# Shaping a nanobody against a DUF1499 protein

A tyrosine on one of the target's loops lies against the framework of the starting nanobody, away from the binder's usual recognition loops, the CDRs. That target is a DUF1499 domain-containing protein from Anaeromicrobium, possibly just one domain of it. Every structure and every effect on binding here comes from computation, not experiment.

Target: MKTGWIGLGAITVYTYSKNNSIPNNLGVHEGRLAKLPYARKGVSTQTNNFEKQIEPMKFKGSLEKSKERIKKIINRYSNSKIIKEEKNYLHVVFESSKMKFKDDVEFYFNEEKKIIDCRSVARVGYYDFKVNRKRYAKIREEYR

Starting nanobody: EVQLVESGGGLVQAGGSLRLSCVASGILLGLFSMAWYRQPPGNERDWVATIFGDDIEYADSVKGRFTVSRDNAKNTLYLQMNSLEPEDTATYYCWDDLFEIWGQGTLVTVSS

This is the structural model for those sequences.
């Protein structure tokens, strides 16, 4: 067996472990969600990368009303789970049906700007910004 | 240990062509997605193209000019760059989406 080479089995175990680990960079820091990774697996309202950029949603009434509206929409998705909720923040995990790949979706309710910022990133993957973009577009349409 | 080594960069006149190579060791390329990125002087790294299996996707700025291919026997990823423009000047990096590692990069300079 050759030293230093990695086979399909080790890749599978590594991928499974990564998919089941909550990223360390989630949350809001000084009004910012984390930057997107270099891999093409996410979208954000706060990125300068036009390919990965999505449009924020505007408040509908108060922060509290806007957050409850988002939660109502999220709860319609059977593949979603709200992992963390704070006054101005939601962390939701979406899970794919086949391989159970997890996406972390964060909403930041910015009281000063009256907008909802979002970051939606796959834990594992190289080609998942389209899924994250399509889901966000659907949520945004339902939010209108 | 997984290693990526880029080569094939150099100075080329506008309108010219170059082929970059990325030789991988420690892992077989066909088992995961790979990508090319480039870093223009004084800027952040920009995505160029991604390959996974037979699926290849390109940045809009390079579509029709750049082609990605893979030679599994040589464990090598290629970037064929045609119709080069001065704006293509950058250090080009090979990227492994699985372990999220970079090669050391190869400099491409396109003169007008």
């Amino acid at each position: 067996m050759k030293t230093g080479w990695i086979g399909l089995g080790a890749i599978t175990v590594y991928t499974y472990s990564k998919n089941n680990s909550i990223p360390n960079n989630l949350g809001v820091h000084e009004g910012r969600l984390a930057k997107l990774p270099y891999a093409r697996k996410g979208v954000s309202t706060q990125t300068n990368n036009f390919e990965k950029q999505i449009e924020p949603m505007k408040f509908k009434g108060s922060l509290e009303k806007s957050k409850e509206r988002i939660k109502k929409i999220i709860n319609r998705y059977s593949n979603s789970k709200i992992i963390k909720e704070e006054k101005n923040y939601l962390h939701v995990v979406f899970e794919s049906s086949k391989m159970k790949f997890k996406d972390d979706v964060e909403f930041y309710f910015n009281e000063e700007k009256k907008i909802i910022d979002c970051r939606s990133v796959a834990r594992v993957g190289y080609y998942d910004f389209k899924v994250n973009r399509k889901r966000y577009a659907k949520i945004r349409e339902e939010y209108r | 240990e997984v290693q990526l080594v880029e080569s094939g960069g150099g100075l080329v006149q506008a309108g010219g062509s170059l082929r970059l190579s990325c030789v991988a060791s420690g892992i077989l390329l066909g088992l995961f997605s790979m990508a090319w990125y480039r870093q223009p002087p004084g800027n952040e790294r920009d995505w160029v193209a991604t390959i996974f299996g037979d699926d290849i996707e390109y940045a809009d700025s390079v579509k029709g000019r750049f082609t990605v291919s893979r030679d599994n026997a040589k464990n090598t990823l290629y970037l064929q760059m045609n119709s080069l423009e001065p704006e293509d000047t950058a250090t080009y990096y090979c990227w492994d989406d699985l372990f999220e590692i970079w090669g050391q990069g190869t400099l491409v300079t396109v003169s007008s």

Numbering runs sequentially along each chain, without an antibody scheme. The tyrosine is the target's Tyr38, touched by the binder's Tyr37, Arg45 and Trp102. The binder's CDR1 and CDR3 meet a nonpolar stretch around the target's Ile6, Ile11 and Tyr14. All swaps are in the binder, and each round is built on and compared with the best design so far.

## Round 1

Q: In CDR2, Phe52 has no lasting contact with the target. What does Phe52Trp do?

A: Predicted binding is about the same, and the starting design stays. The larger ring reaches the target's Tyr126 and Tyr127, but touching more surface brings no clear benefit.

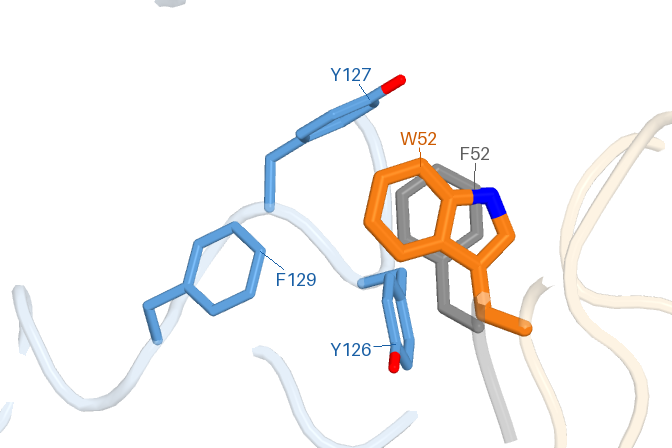
Phe52Trp near the target's Tyr126, Tyr127 and Phe129, with the old side chain gray, the new one orange and the target's residues blue. The close-ups each come from a single predicted structure, whose polar contacts are dashed; the text counts only contacts that most of the models share.

## Round 2

Q: Leu28 rests on the target's Trp5, while Ser33 grazes its Tyr126 and Asp97 its Ala39. How do Leu28Ile, Ser33Thr and Asp97Tyr fare together?

A: The variant is less likely to bind, by the model, and is dropped. Its position on the target is uncertain. Added bulk may crowd the interface, but no single swap can be blamed.

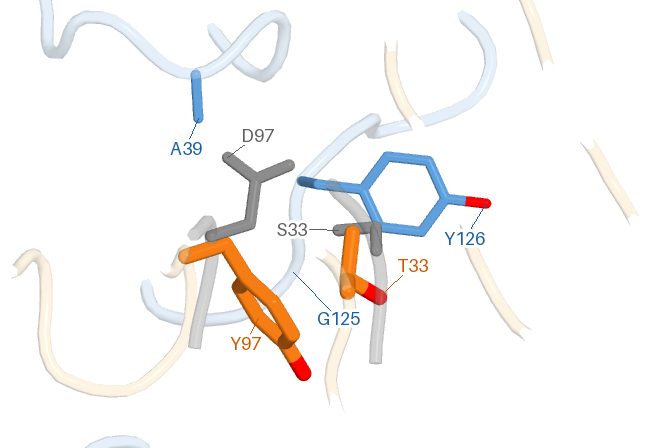
Asp97Tyr and Ser33Thr with the target's Ala39, Gly125 and Tyr126.

## Round 3

Q: Ser33 only brushes the target's Tyr126, and Leu98 in CDR3 leans on its Ile11. What follows from Ser33Pro with Leu98Val?

A: Predicted binding is much weaker, with no reliable placement, so neither is kept. Proline restricts the backbone and valine shortens a contacting side chain, and this round cannot separate the two effects.

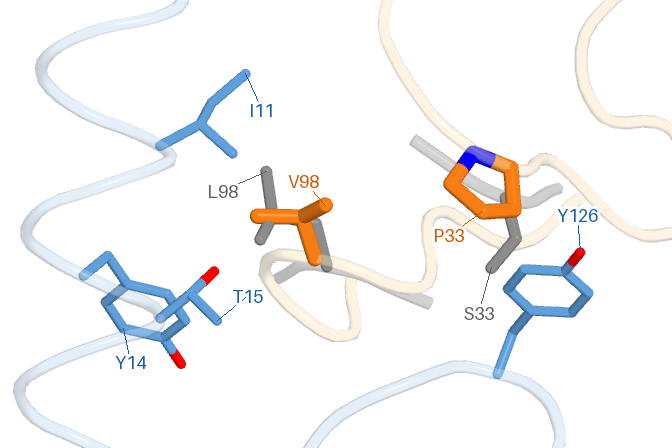
Leu98Val and Ser33Pro with the target's Ile11, Tyr14, Thr15 and Tyr126.

## Round 4

Q: Glu57 forms a salt bridge with the target's Arg40 and touches its Tyr127, Phe99 lies on its Ile6 and Tyr14, and Ser33 skims its Tyr126. What about Ser33Met, Glu57Trp and Phe99Tyr?

A: By the model, binding becomes far less likely, and the set is discarded. No dependable complex emerges. Tryptophan cannot replace the salt bridge, and tyrosine brings a hydroxyl to a nonpolar contact, so either might contribute.

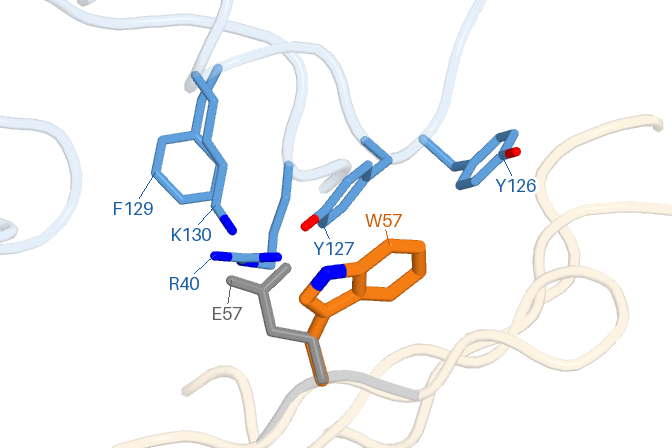
Glu57Trp, with the variant laid onto the earlier design's pose, near the target's Arg40, Tyr126, Tyr127, Phe129 and Lys130.

## Round 5

Q: Ser33 sits at the edge of the target's Tyr126. What does Ser33Pro do alone?

A: It leaves predicted binding much weaker and is not kept. The model cannot settle on a binding position. Proline may strain CDR1 as the loop currently stands, which could also account for round 3.

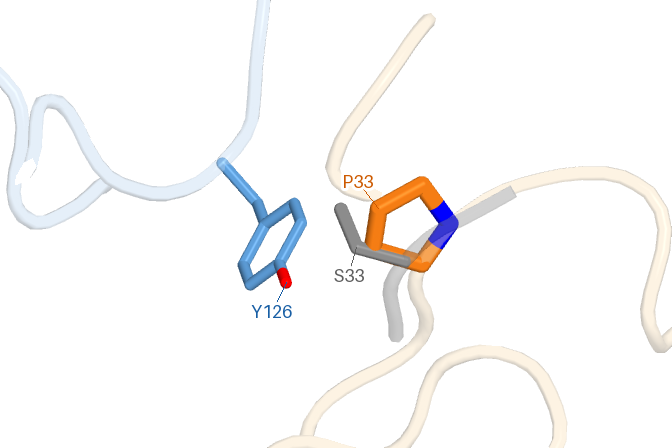
Ser33Pro beside the target's Tyr126.

## Round 6

Q: Asp97 lightly touches the target's Ala39, and Phe99 covers its Ile6 and Tyr14. How does CDR3 take Asp97Lys and Phe99Leu?

A: This pair is far less likely to bind, by the model, and the starting design remains. The placement is unreliable. Lysine may be repelled by the target's Arg40 and Lys41, or leucine may fill less space than the ring did.

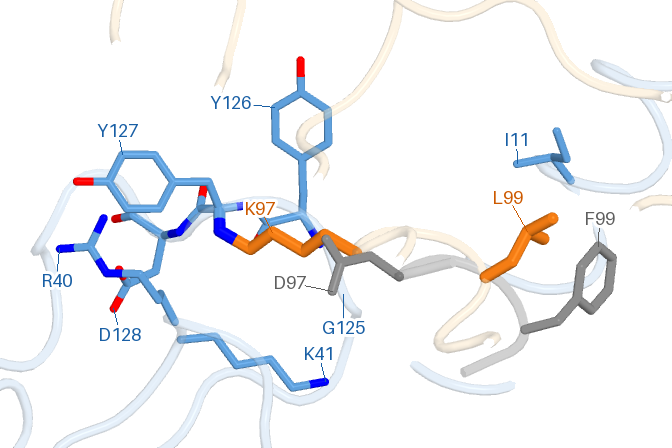
Asp97Lys and Phe99Leu with the target's Ile11, Arg40, Lys41, Gly125, Tyr126, Tyr127 and Asp128.

## Round 7

Q: In CDR1, Leu28 contacts the target's Trp5, Phe32 has no steady partner, and Ser33 grazes the target's Tyr126. What happens with Leu28Pro, Phe32Val and Ser33Pro?

A: Predicted binding is stronger, making this the best design so far. Pro28 keeps the contact with Trp5, Val32 reaches the target's Ile11, and Pro33 settles on Tyr126. In CDR3, Asp97 gains a hydrogen bond to Tyr126's backbone, and Leu98 leaves Ile11 while its backbone hydrogen-bonds to the target's Lys18. Since Pro33 alone was harmful, the neighbouring swaps probably give the loop a shape that accommodates it.

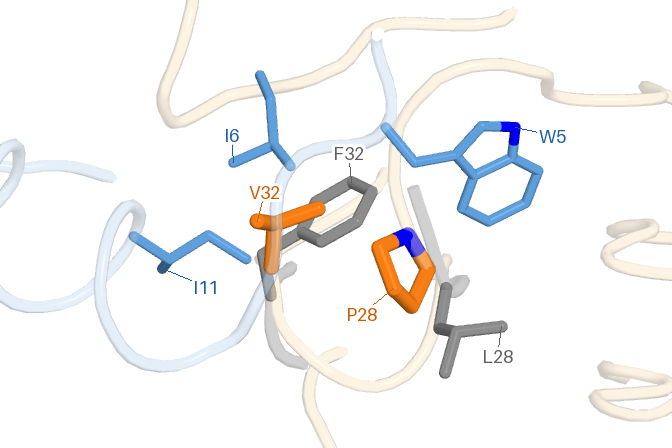
Leu28Pro and Phe32Val with the target's Trp5, Ile6 and Ile11.

## Round 8

Q: Leu31 now lies against the target's Leu8 and Ile11. What is the effect of Leu31Asn?

A: Predicted binding weakens, so leucine stays. Asn31 keeps Leu8 but loses Ile11. The binder's Ile27 also leaves Ile11, and Pro28 shifts there from the target's Trp5. A polar amide probably suits this greasy helix face poorly.

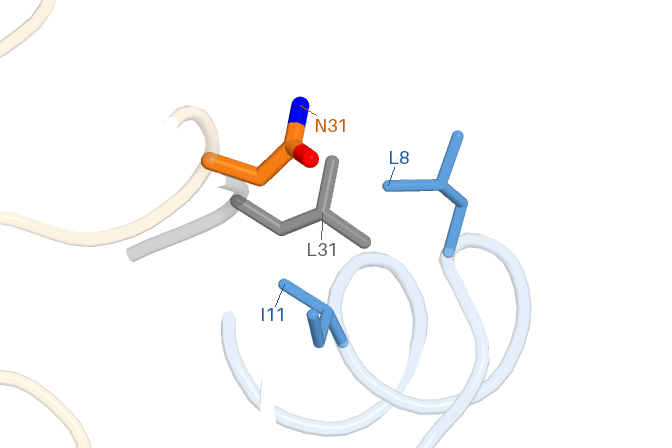
Leu31Asn with the target's Leu8 and Ile11.

## Round 9

Q: Asp97 touches the target's Tyr126 and hydrogen-bonds to its backbone. Where does Asp97Thr lead?

A: The design is more likely to bind, by the model, and Thr97 is carried forward. It still touches Tyr126, without the hydrogen bond. The binder's Trp95 gains the target's Tyr38 and Ala39, and Leu31 trades the target's Leu8 for Gly7. Ile27's contact with the target's Ile11 and Leu98's bond to its Lys18 lapse. A small neutral residue may be easier to bury here than a charge.

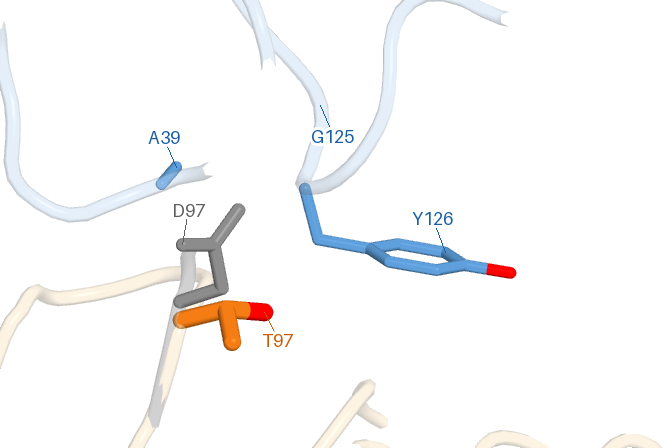
Asp97Thr with the target's Ala39, Gly125 and Tyr126.

## Round 10

Q: By now Phe52 touches the target's Tyr126 and Leu98 its Ile11 and Tyr14, while Gly53 has no lasting contact. What comes of Phe52Trp, Gly53Lys and Leu98Val?

A: Predicted binding strengthens, and all three join the best design so far. Trp52 stays on Tyr126, Lys53 finds no steady partner, and Val98 keeps only Tyr14. These contacts do not explain the gain or assign it to one swap.

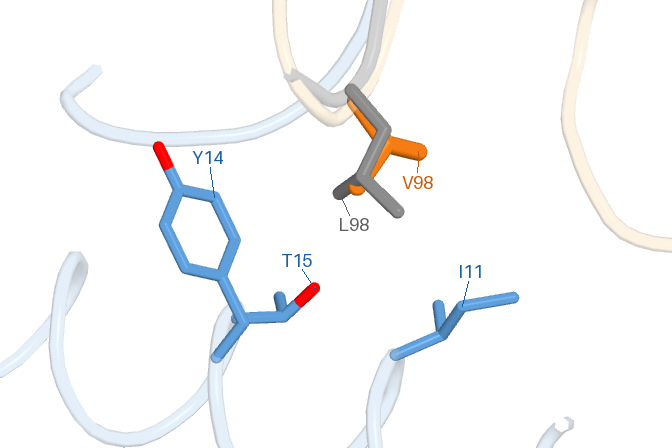
Leu98Val with the target's Ile11, Tyr14 and Thr15.

## Round 11

Q: Val32, Thr97 and Val98 meet the target's Ile11, Tyr126 and Tyr14, respectively. How do Val32Ile, Thr97Lys and Val98Trp perform?

A: The model makes binding far less likely, and none is retained. It finds no trustworthy placement. Each swap enlarges a contacting side chain, so crowding is plausible, as is repulsion between Lys97 and the target's Arg40.

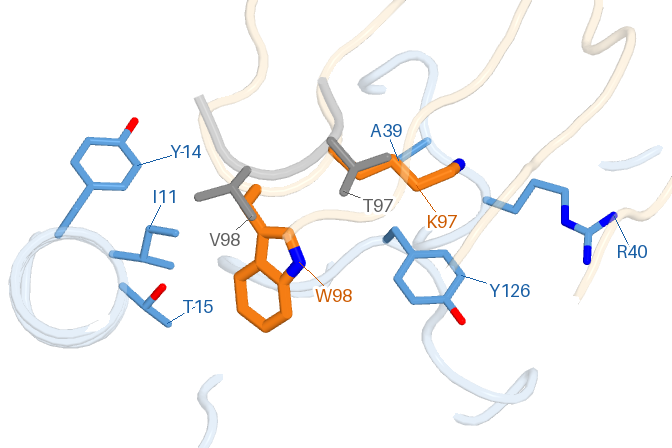
Val98Trp and Thr97Lys with the target's Ile11, Tyr14, Thr15, Ala39, Arg40 and Tyr126.

## Round 12

Q: Ile27 skims the target's Trp5, Ile6 and Ile11, Trp95 rests on its Tyr38 and Ala39, and Phe99 spans its Ile6, Ile11 and Tyr14. What about Ile27Lys, Trp95Ile and Phe99Ile?

A: Predicted binding is much weaker, and the variant is set aside. The complex is too uncertain to read. Losing the broad aromatic surfaces may leave gaps, though the lysine could also contribute.

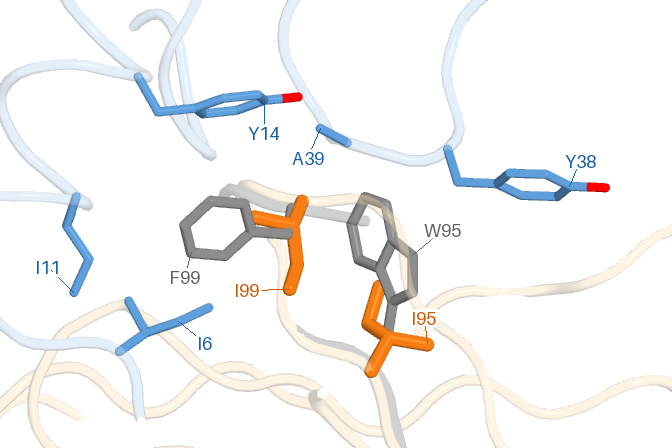
Phe99Ile and Trp95Ile, with the variant laid onto the earlier design's pose, near the target's Ile6, Ile11, Tyr14, Tyr38 and Ala39.

## Round 13

Q: Val98 sits on the target's Tyr14. What does the reversal Val98Leu do?

A: With leucine back, the design is less likely to bind, by the model, so valine stays. Leu98 touches both the target's Ile11 and Tyr14, but the binder's Val2 loses the target's Ile6. The shorter valine may let the binder seat better, suggesting it contributed in round 10.

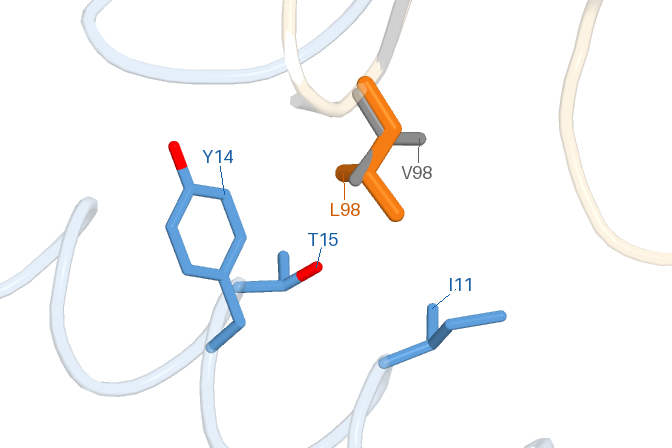
Val98Leu with the target's Ile11, Tyr14 and Thr15.

## Round 14

Q: Ile27 makes only glancing contact with the target's Trp5, Ile6 and Ile11. What does Ile27Lys do by itself?

A: Weaker predicted binding results, and isoleucine is kept. Lys27 lies on Ile6 and the binder's Glu100 gains a salt bridge with the target's Lys41, while Trp52 leaves the target's Tyr126. A charge beside this nonpolar patch may cost more than the salt bridge returns.

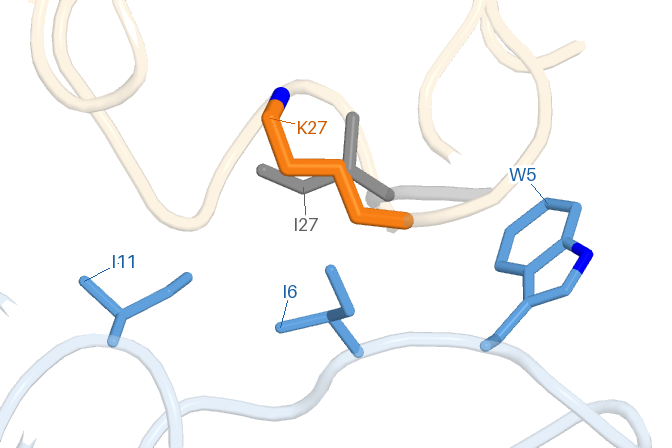
Ile27Lys with the target's Trp5, Ile6 and Ile11.

## Round 15

Q: In CDR2, Thr50 touches the target's Tyr126, and Asp55 has no steady partner. How do Thr50Val and Asp55Glu fare?

A: Binding becomes more likely, by the model, and this is now the best design so far. Val50 stays on Tyr126, and Glu55 remains unpartnered. The gain comes even though Trp52 leaves Tyr126 and the binder's Asp46 approaches the target's like-charged Glu51. Replacing a hydroxyl with a methyl may suit the aromatic ring, but neither swap is tested alone.

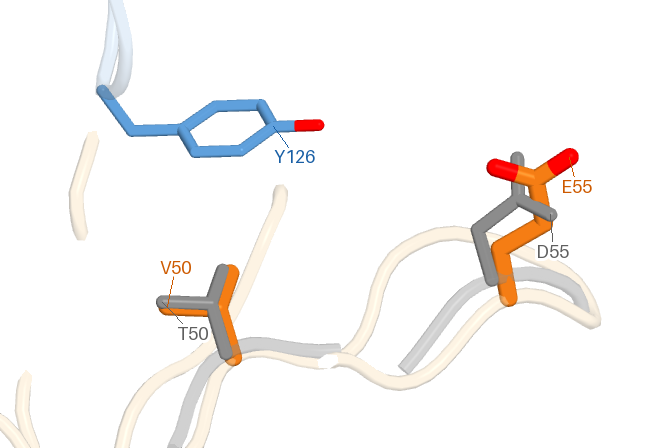
Thr50Val and Asp55Glu with the target's Tyr126.

## Round 16

Q: Thr97 lies against the target's Tyr126. What happens with Thr97Leu?

A: Predicted binding is weaker, and threonine remains. Leu97 still touches Tyr126, and the binder's Trp52 returns to it, so the contacts offer no clear explanation. Leucine may be too large, or threonine's hydroxyl may matter.

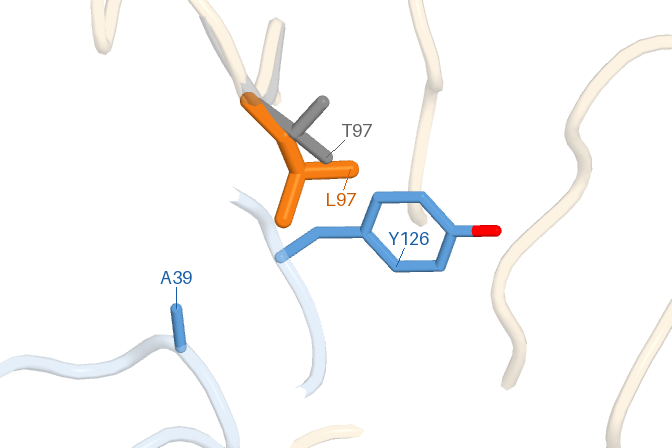
Thr97Leu with the target's Ala39 and Tyr126.

## Round 17

Q: Thr97 contacts the target's Tyr126, and Val98 its Tyr14. What is the result of Thr97Glu with Val98Leu?

A: The pair is far less likely to bind, by the model, and is dropped. Glu97 touches the target's Ala39, Gly125 and Tyr126. Leu98 adds the target's Ile11 and a backbone hydrogen bond to its Lys18, while Leu31 moves from the target's Gly7 to Leu8. Leu98 was already unfavorable alone, and burying a long charged side chain probably adds to the cost.

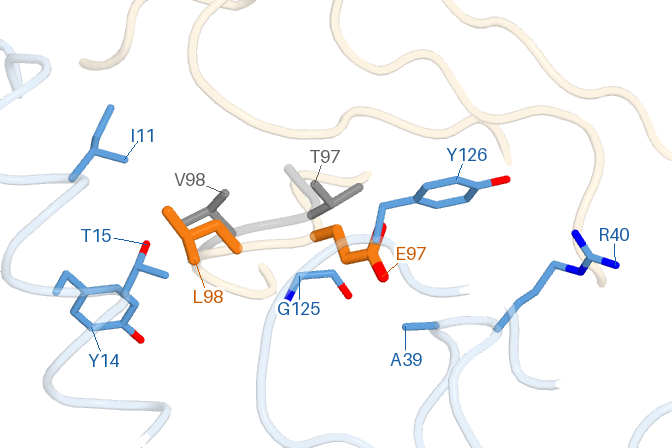
Val98Leu and Thr97Glu with the target's Ile11, Tyr14, Thr15, Ala39, Arg40, Gly125 and Tyr126.

## Round 18

Q: Val50 rests on the target's Tyr126. What does Val50Phe bring?

A: Predicted binding is much weaker, so valine is retained. Phe50 touches Tyr126 and the binder's Trp47 gains a hydrogen bond to it, but Pro33 loses its contact there. The bulky ring may push Tyr126 out of a snug fit among smaller side chains.

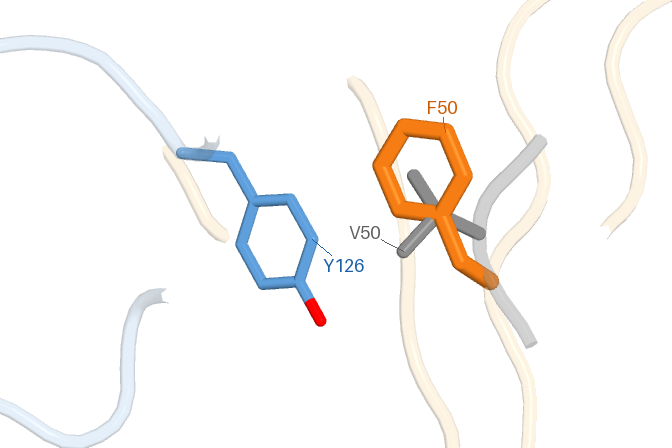
Val50Phe beside the target's Tyr126.

## What this target wants

The best design overall comes from round 15. It carries Leu28Pro, Phe32Val, Ser33Pro, Thr50Val, Phe52Trp, Gly53Lys, Asp55Glu, Asp97Thr and Leu98Val. Its predicted binding is far stronger than that of the starting design, and its interface is modelled with confidence.

Final nanobody: EVQLVESGGGLVQAGGSLRLSCVASGIPLGLVPMAWYRQPPGNERDWVAVIWKDEIEYADSVKGRFTVSRDNAKNTLYLQMNSLEPEDTATYYCWDTVFEIWGQGTLVTVSS

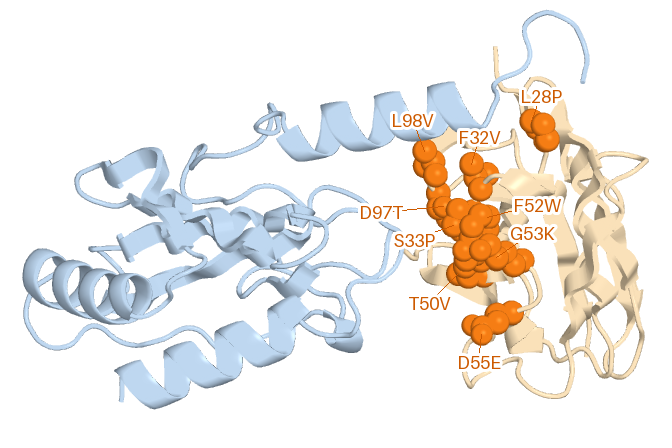
The final complex, with the target pale blue, the binder pale orange and the side chains that differ from the start as orange spheres.

Around the target's Tyr126, the predictions favor compact, uncharged side chains: the binder's Pro33, Val50 and Thr97. Pro33 is favored only in the company of Pro28 and Val32.

Along the target's Trp5, Ile6, Ile11 and Tyr14, they favor nonpolar cover from the binder's Pro28, Leu31, Val32, Val98 and Phe99, with Ile27 alongside and a backbone hydrogen bond from Gly26 to Ile6. Every variant replacing Phe99 has much weaker predicted binding, though each carries other swaps too.

The target's Tyr38 stays enclosed by the binder's Tyr37, Arg45, Trp95 and Trp102, while the target's Arg40 and Lys18 pair with the binder's Glu57 and Glu100. These aromatic and charged contacts look worth preserving, although none is tested in isolation.

The predictions disfavor a charge at binder position 27, a polar amide at 31, a bulky ring at 50, and larger or charged side chains at 97. They also prefer valine to leucine at 98. On this surface they tend to favor a close fit of small side chains over added bulk, even when that bulk makes new contacts.